User: How can a minibinder grip a surface that mixes greasy patches with acidic and basic side chains? That is the problem at this largely helical site on antitermination protein Q.

The target sequence: MRDMQKVLDLWGGWAAADSSGIDYSHIAAGFKGLLPQGGKTRLCCTDDDALIIEGCLARLREKKPYEHSLLVAHYLYGISKRKIAKAQKKDEKLIRIEIQMAEGFIDGCLSMLDIRLDLDC

The starting binder, 68 residues long: QPLIVYERDYNLLVAGDDGPAIARRYVRRRLARLAAARPGARVRFRGRFRYRNSDGEEREVTVDLESQ

Modelled complex:
């Protein structure tokens, strides 16, 4: 069973290192004042893994845009689940469940592709 | 100055309408890394990406970039 927190953490590091191409700024604006102060070097997945993961995330965005925004807020921008819940005026347990559902969606996409990621080795 | 050319075909079958943006971002990142590994060379990377849009239609985009 694949560790989806590891997968998305590594994707987040990859995506954060270079913000060109895909614009997530509208999501960042939705969490104004909650973005962690940065400067820390983050571990990244390979470019090849990122290509696959980005495709899965794009599919999630089309089907479940709210869940997609939660993954971006947490894994790209590093906003804690507790702070997301506070900002969204929701129970933290609900936010954790919604993130877990979004993680399951990405895991399902990867399973359907039957692809071995570089991070799996 | 030597020119090193890379050509790759990719399947982005799960990507929806974001396929072209994902492809461009990938090639830009890959080109930057390849160029850094070869500081005395110009690098050209051509990626051909098949993807499926939100209507389920298979599409193709070619991203062809060169380091400068």
């Amino acid at each position: 069973m694949r560790d989806m927190q590891k997968v998305l953490d590594l994707w987040g590091g990859w995506a954060a290192a270079d913000s060109s191409g895909i614009d997530y700024s509208h999501i960042a604006a939705g969490f104004k004042g909650l973005l962690p102060q940065g400067g820390k070097t983050r571990l990244c997945c390979t470019d090849d893994d990122a290509l696959i993961i980005e495709g899965c995330l794009a599919r999630l965005r089309e089907k479940k845009p709210y869940e997609h925004s939660l993954l971006v807020a947490h894994y790209l921008y590093g906003i804690s689940k507790r702070k997301i819940a506070k900002a969204q005026k929701k129970d933290e347990k609900l936010i954790r469940i919604e993130i877990q559902m979004a993680e399951g969606f990405i895991d399902g996409c990867l399973s359907m592709l039957d692809i071995r990621l570089d991070l799996d080795c | 100055q030597p020119l090193i050319v890379y050509e790759r075909d990719y399947n982005l079958l799960v990507a929806g309408d974001d396929g072209p943006a994902i492809a461009r971002r990938y090639v830009r990142r890959r080109l930057a890394r390849l160029a850094a590994a070869r500081p005395g060379a110009r690098v050209r990377f051509r990626g051909r990406f098949r993807y499926r849009n939100s209507d389920g239609e298979e599409r193709e985009v070619t991203v062809d970039l060169e380091s400068q």

Expert: It must cover nonpolar surface while giving partners to the polar groups that lose their water. The binder's strands and a loop lie against target Leu51 and Leu113, while its helix faces charged target residues, including Asp47, Glu54 and Arg61. All structures and binding changes here come from computation, not experiment. Each round mutates the parent sequence, meaning the best binder so far.

User: What happens with threonine in place of the binder's Asp18?

Expert: This helix aspartate touches target Ala58 and forms a salt bridge with target Arg61. The mutant is predicted to bind more weakly. No reliable bound position emerges, but neutral threonine presumably cannot replace the charge pairing.

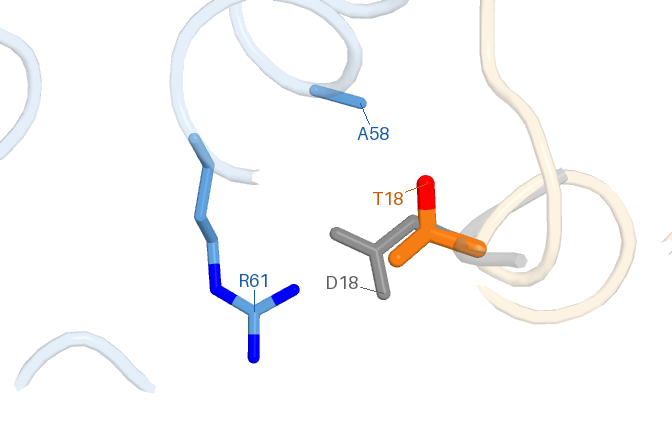
Threonine in place of binder Asp18 near target Ala58 and Arg61, with the old side chain gray, the new one orange and target residues blue. The close-ups each come from a single predicted structure, whose polar contacts are dashed; the text goes by what most predictions agree on, which may be fewer bonds.

User: And phenylalanine in place of Arg25?

Expert: From the helix, Arg25 contacts target Trp14, Ala15, Gly21 and Ile22, hydrogen-bonds to that alanine's backbone and pairs with target Glu54. The prediction is that this version binds more weakly. Its placement is uncertain, though a ring with no charge or hydrogen-bond donor probably suits those polar partners poorly.

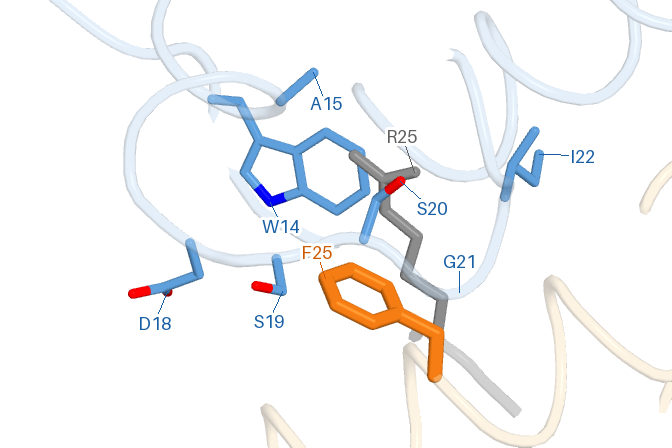
Phenylalanine in place of binder Arg25, near target Trp14, Ala15, Gly21 and Ile22.

User: What about glutamate in place of Arg25?

Expert: The same contacts are at stake, including the salt bridge to target Glu54. This too is predicted to bind more weakly, with no dependable structure. Glutamate may repel Glu54, and both mutations suggest that arginine's charge or hydrogen bonding matters.

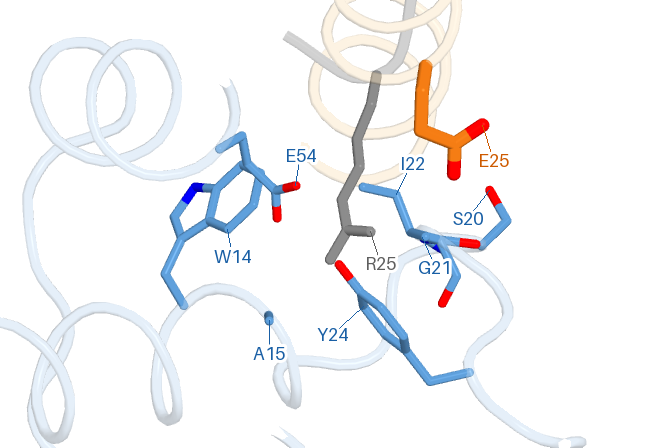
Glutamate in place of binder Arg25, near target Trp14, Tyr24 and Glu54.

User: What does leucine in place of Arg29 do?

Expert: Arg29, a helical turn further along, touches target Trp14 and Asp18 and hydrogen-bonds to the tryptophan's backbone. With leucine, the design is predicted to bind more weakly. Its contacts are unresolved, but leucine's inability to donate that bond is a plausible cause.

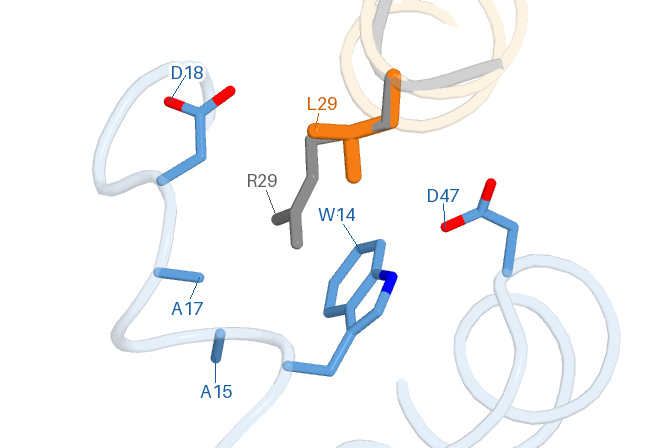
Leucine in place of binder Arg29, overlaid on the parent's pose near target Trp14 and Asp18.

User: Suppose a round puts phenylalanine in place of Arg28 and leucine in place of Arg30?

Expert: On the helix, Arg28 hydrogen-bonds to target Ser20, and Arg30 pairs with target Asp48. The double mutant is predicted to bind more weakly and cannot be placed reliably. Losing polar contacts may be responsible, though neither mutation can be singled out.

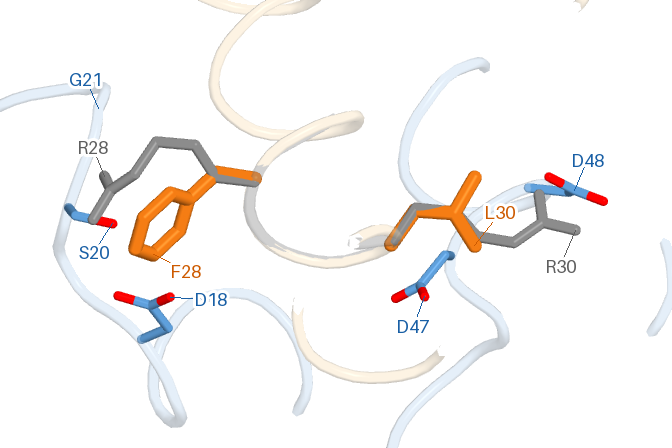
Phenylalanine in place of binder Arg28 and leucine in place of Arg30, overlaid on the parent's pose near target Ser20 and Asp48.

User: How does leucine in place of Val14 fare?

Expert: This loop valine rests against target Gly55, Cys56 and Leu113, with a backbone hydrogen bond to target Arg59. The mutant is predicted to bind far more tightly and becomes the parent sequence. Leucine keeps the bond and touches target Cys56, Arg59, Cys109 and Leu113. Its longer reach probably fills this mostly nonpolar patch better.

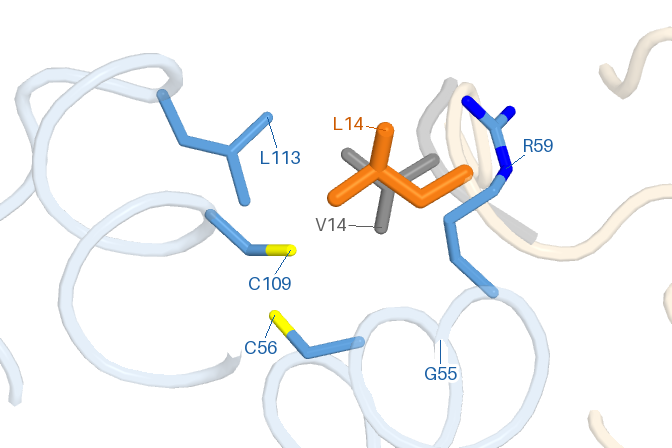
Leucine in place of binder Val14, among target Gly55, Cys56, Arg59, Cys109 and Leu113.

User: What about alanine in place of Gly19 with lysine in place of Arg29?

Expert: Gly19, in the helix, has no lasting target contact, while Arg29 meets target Asp18 and Trp14, bonding to the latter's backbone. Together the mutations give a design predicted to bind far more tightly, so both enter the parent sequence.

Lys29 hydrogen-bonds to the backbones of target Trp14, Ala15 and Ala17, while Ala19 stays off the interface. Elsewhere, binder Ala15 gains a backbone hydrogen bond to target Arg59, binder Arg25 leaves target Trp14 and meets Asp23 and Tyr24, and binder Tyr26 loses its bond to target Asp48. Lysine's compact ammonium group may suit the clustered carbonyls, and alanine may steady the helix, but their contributions cannot be separated.

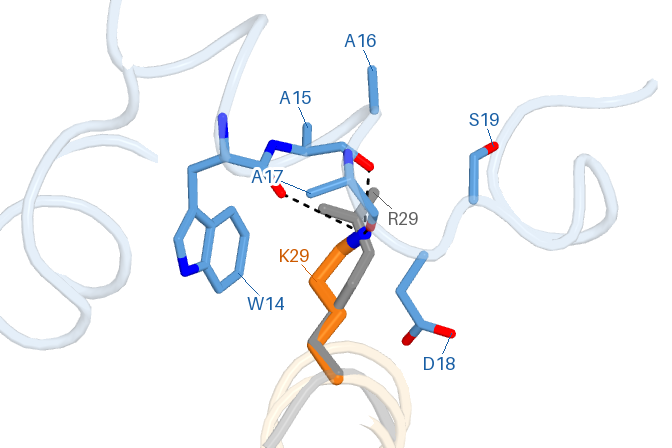
Lysine in place of binder Arg29 near target Trp14, Ala15 and Ala17, with the old binder overlaid on the new pose.

User: And glutamate in place of Ala21?

Expert: This helix alanine has no regular partner on the target. The variant is predicted to bind more weakly. Glu21 does form a salt bridge with target Arg61, and binder Asp18 gains one with target Arg59, but binder Arg25 loses target Tyr24. The new pairings may not repay the cost of disturbing their neighbours.

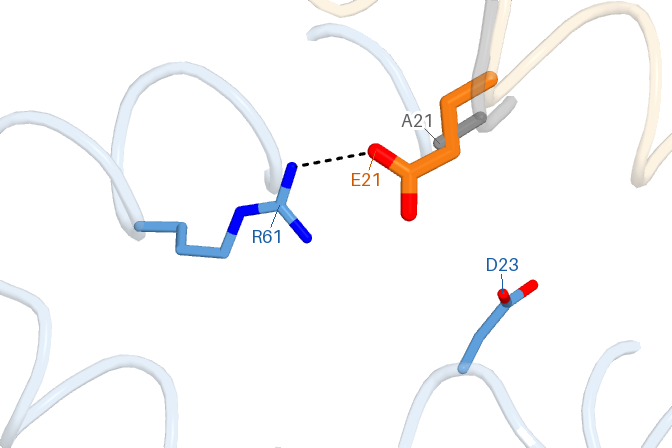
Glutamate in place of binder Ala21, near target Asp23 and Arg61.

User: What comes of tyrosine in place of Leu14?

Expert: In the current parent, Leu14 nestles against target Gly55, Cys56, Arg59 and Leu113. With tyrosine, it is predicted to bind far more weakly. Tyr14 hydrogen-bonds to the backbone of target Leu51 and reaches Ile52, but no longer presses against Cys56 or Arg59, and neighbouring binder residues lose contacts. Since leucine outdoes both valine and tyrosine, the patch seems to favor an intermediate, nonpolar side chain.

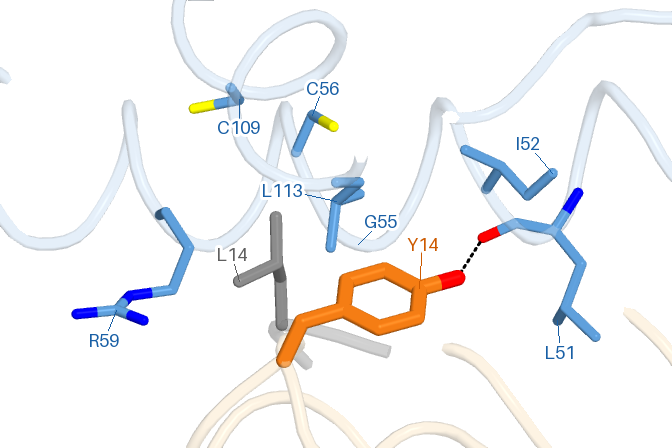
Tyrosine in place of binder Leu14, among target Leu51, Ile52, Cys56, Arg59 and Leu113.

User: How about lysine in place of Tyr26?

Expert: This helix tyrosine lies across target Trp14, Asp47 and Leu51. The lysine version is predicted to bind far more weakly, and its bound arrangement is unclear. Even with acids nearby, a flexible charged chain probably cannot substitute for the ring's broad surface.

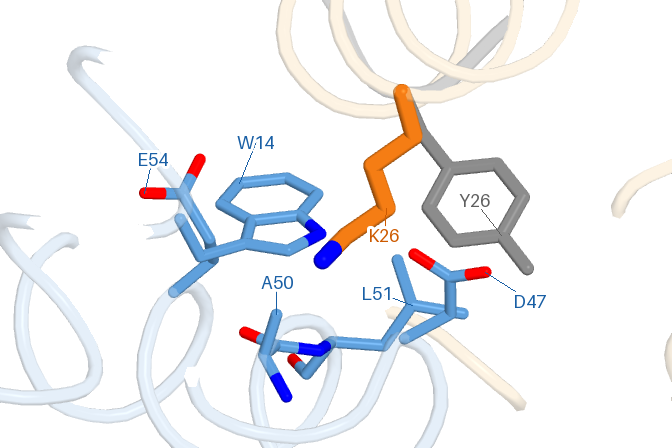
Lysine in place of binder Tyr26, overlaid on the parent's pose near target Trp14, Asp47 and Leu51.

User: What does glutamate in place of Pro39 do?

Expert: Pro39 sits in a loop without sustained target contact. Predicted binding is about the same, so the parent sequence stays. Glu39 also remains clear of the target, which probably explains the tolerance, although binder Arg33 gains a salt bridge with target Asp18.

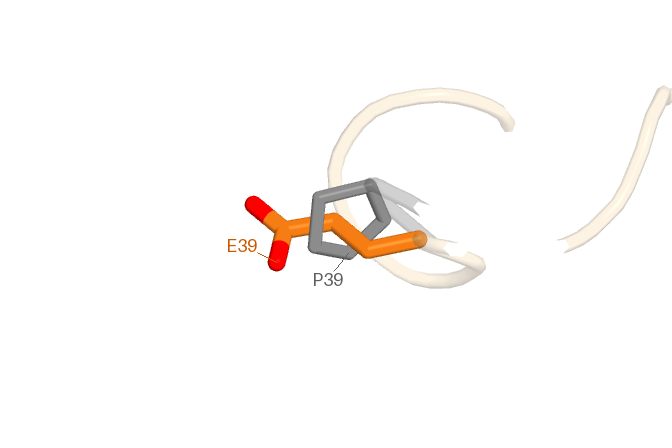
Glutamate in place of binder Pro39, with no target residue close enough to show.

User: And histidine in place of Ala32?

Expert: Ala32, on the helix, touches target Asp18. The mutant is predicted to bind about as tightly as the parent and is not kept. Histidine adds a hydrogen bond to that aspartate, and binder Arg33 pairs with it too. Such bonds may merely replace those made with water.

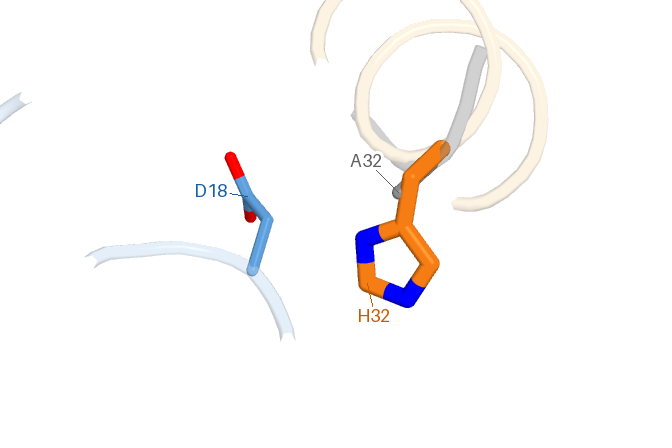
Histidine in place of binder Ala32, beside target Asp18.

User: What if glutamate in place of Ala21 comes with alanine in place of Ser54?

Expert: Neither Ala21 nor the loop residue Ser54 consistently touches the target. This combination is predicted to bind far more weakly. Glu21 again pairs with target Arg61 while binder Arg25 loses target Tyr24, and now binder Tyr26 also loses target Trp14. Ala54 makes no lasting contact, so why it would deepen the loss is unclear.

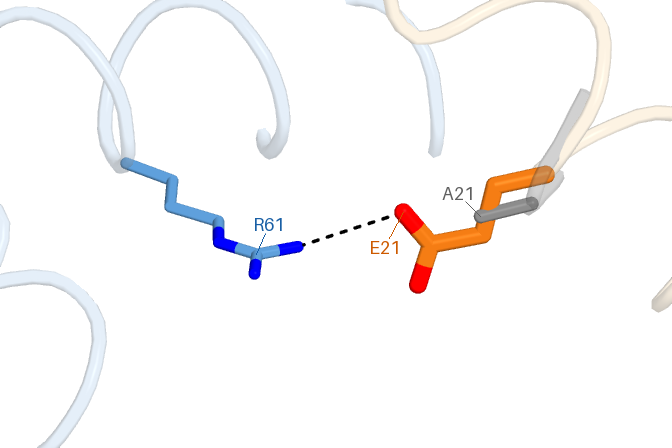
Glutamate in place of binder Ala21, beside target Arg61.

User: And glutamate in place of Ala21 with asparagine in place of Arg38?

Expert: Like Ala21, the loop residue Arg38 lacks a stable target partner. Here too the design is predicted to bind far more weakly. Asn38 stays off the interface, and Glu21 sits near target Asp23, where repulsion is plausible. Binder Ala15, Arg25 and Tyr26 lose contacts with target Arg59, Tyr24 and Trp14, respectively. Every Glu21 variant loses the Tyr24 contact, hinting at a shared disturbance.

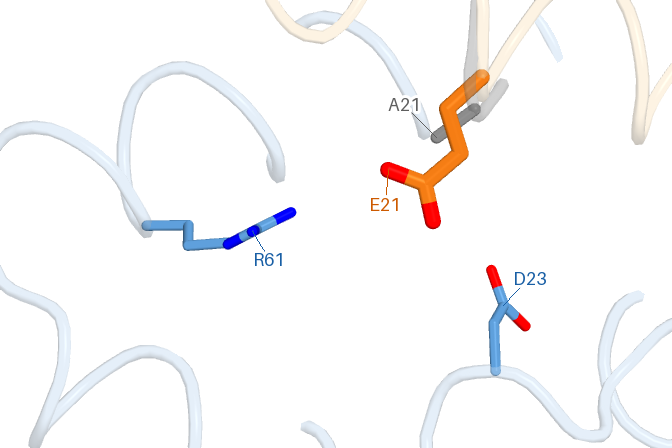
Glutamate in place of binder Ala21, with target Asp23 and Arg61.

User: What about tyrosine in place of both Asp18 and Ile22 on the binder?

Expert: The aspartate meets target Ala58 and Arg61, and the isoleucine leans against target Glu54. The result is predicted to bind far more weakly, with no trustworthy pose. A lost salt bridge and crowding by the rings could each contribute.

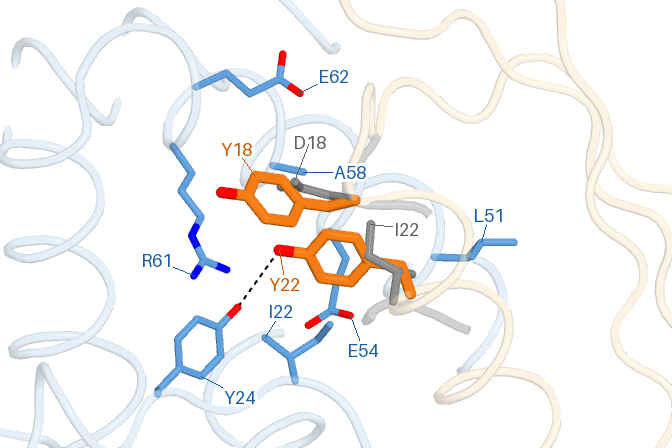
Tyrosines in place of binder Asp18 and Ile22, near target Glu54, Ala58 and Arg61.

User: How does aspartate in place of Glu7 fare?

Expert: Glu7 lies in the first strand, without persistent target contact. The mutant is predicted to bind far more weakly. Asp7 has no partner either, yet the binder shifts: its Leu12 leaves target Leu51, and its Leu14 moves from target Gly55 to Leu51. Aspartate's poorer fit in strands might matter, but direct contacts do not explain the shift.

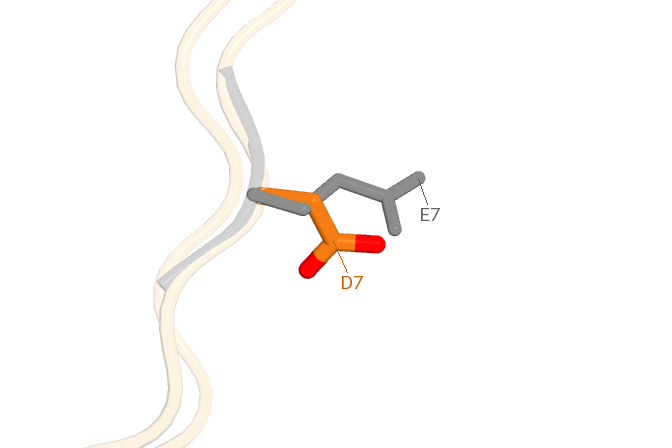
Aspartate in place of binder Glu7, with the old binder overlaid on the new pose and no target residue near enough to show.

User: What happens with lysine in place of Leu13 and isoleucine in place of Val27?

Expert: Leu13, in the loop, touches target Leu113, while Val27, in the helix, has no regular target contact. The variant is predicted to bind more weakly. Lys13 still reaches Leu113, Ile27 stays off the interface, and binder Ala32 loses target Asp18. Charge beside a greasy patch or extra bulk in the helix could be responsible.

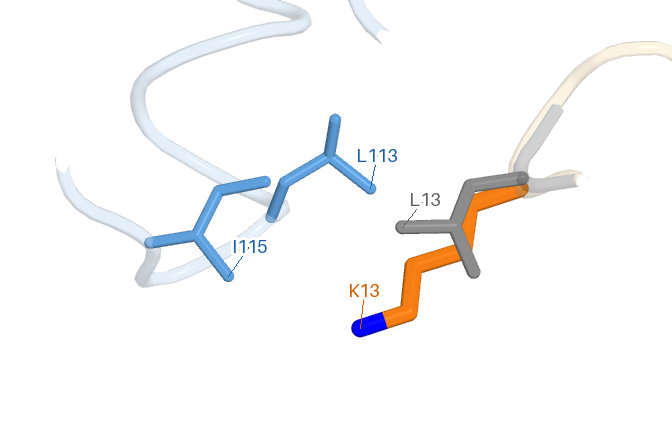
Lysine in place of binder Leu13, near target Leu113 and Ile115.

User: Which design comes out best overall?

Expert: The one with leucine in place of Val14, alanine in place of Gly19 and lysine in place of Arg29. It is predicted to bind far more tightly than the start, with a confidently modelled interface.

Its sequence: QPLIVYERDYNLLLAGDDAPAIARRYVRKRLARLAAARPGARVRFRGRFRYRNSDGEEREVTVDLESQ

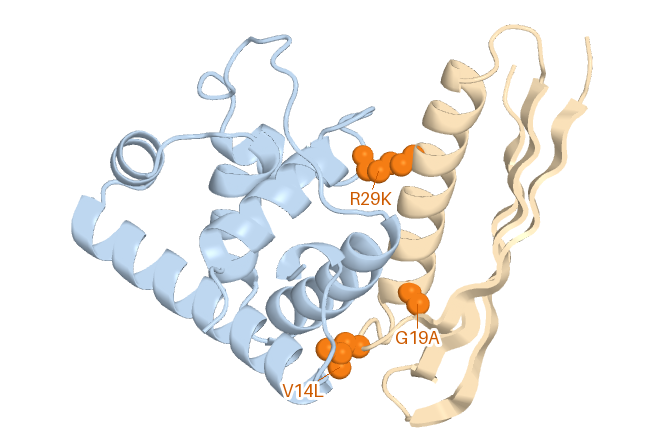
The whole final complex, with the target pale blue, the binder pale orange and side chains that differ from the start as orange spheres.

User: So what does this target want from a binder?

Expert: The predictions favor a medium-sized nonpolar side chain, leucine, at binder position 14 against target Cys56 and Leu113, with the loop's backbone bonding to target Arg59. Binder Tyr10 and Leu12 cover target Leu51, though neither is varied here.

Along the binder's helix, they favor an acid at 18 for target Arg61, arginine at 25 for target Glu54, and an aromatic ring at 26 over target Trp14 and Leu51. Lysine at 29, bonding to the target's backbone, is favored together with alanine at 19. Arginines at 28, 30 and 33 complement target Asp23 and Asp47.

They disfavor stripping those charges at 18, 25 or 29, or at 28 and 30 together, along with tyrosine at 14, lysine at 26, glutamate at 21 and aspartate at 7. An extra salt bridge or hydrogen bond does not by itself mean tighter predicted binding, especially when existing contacts are lost with it.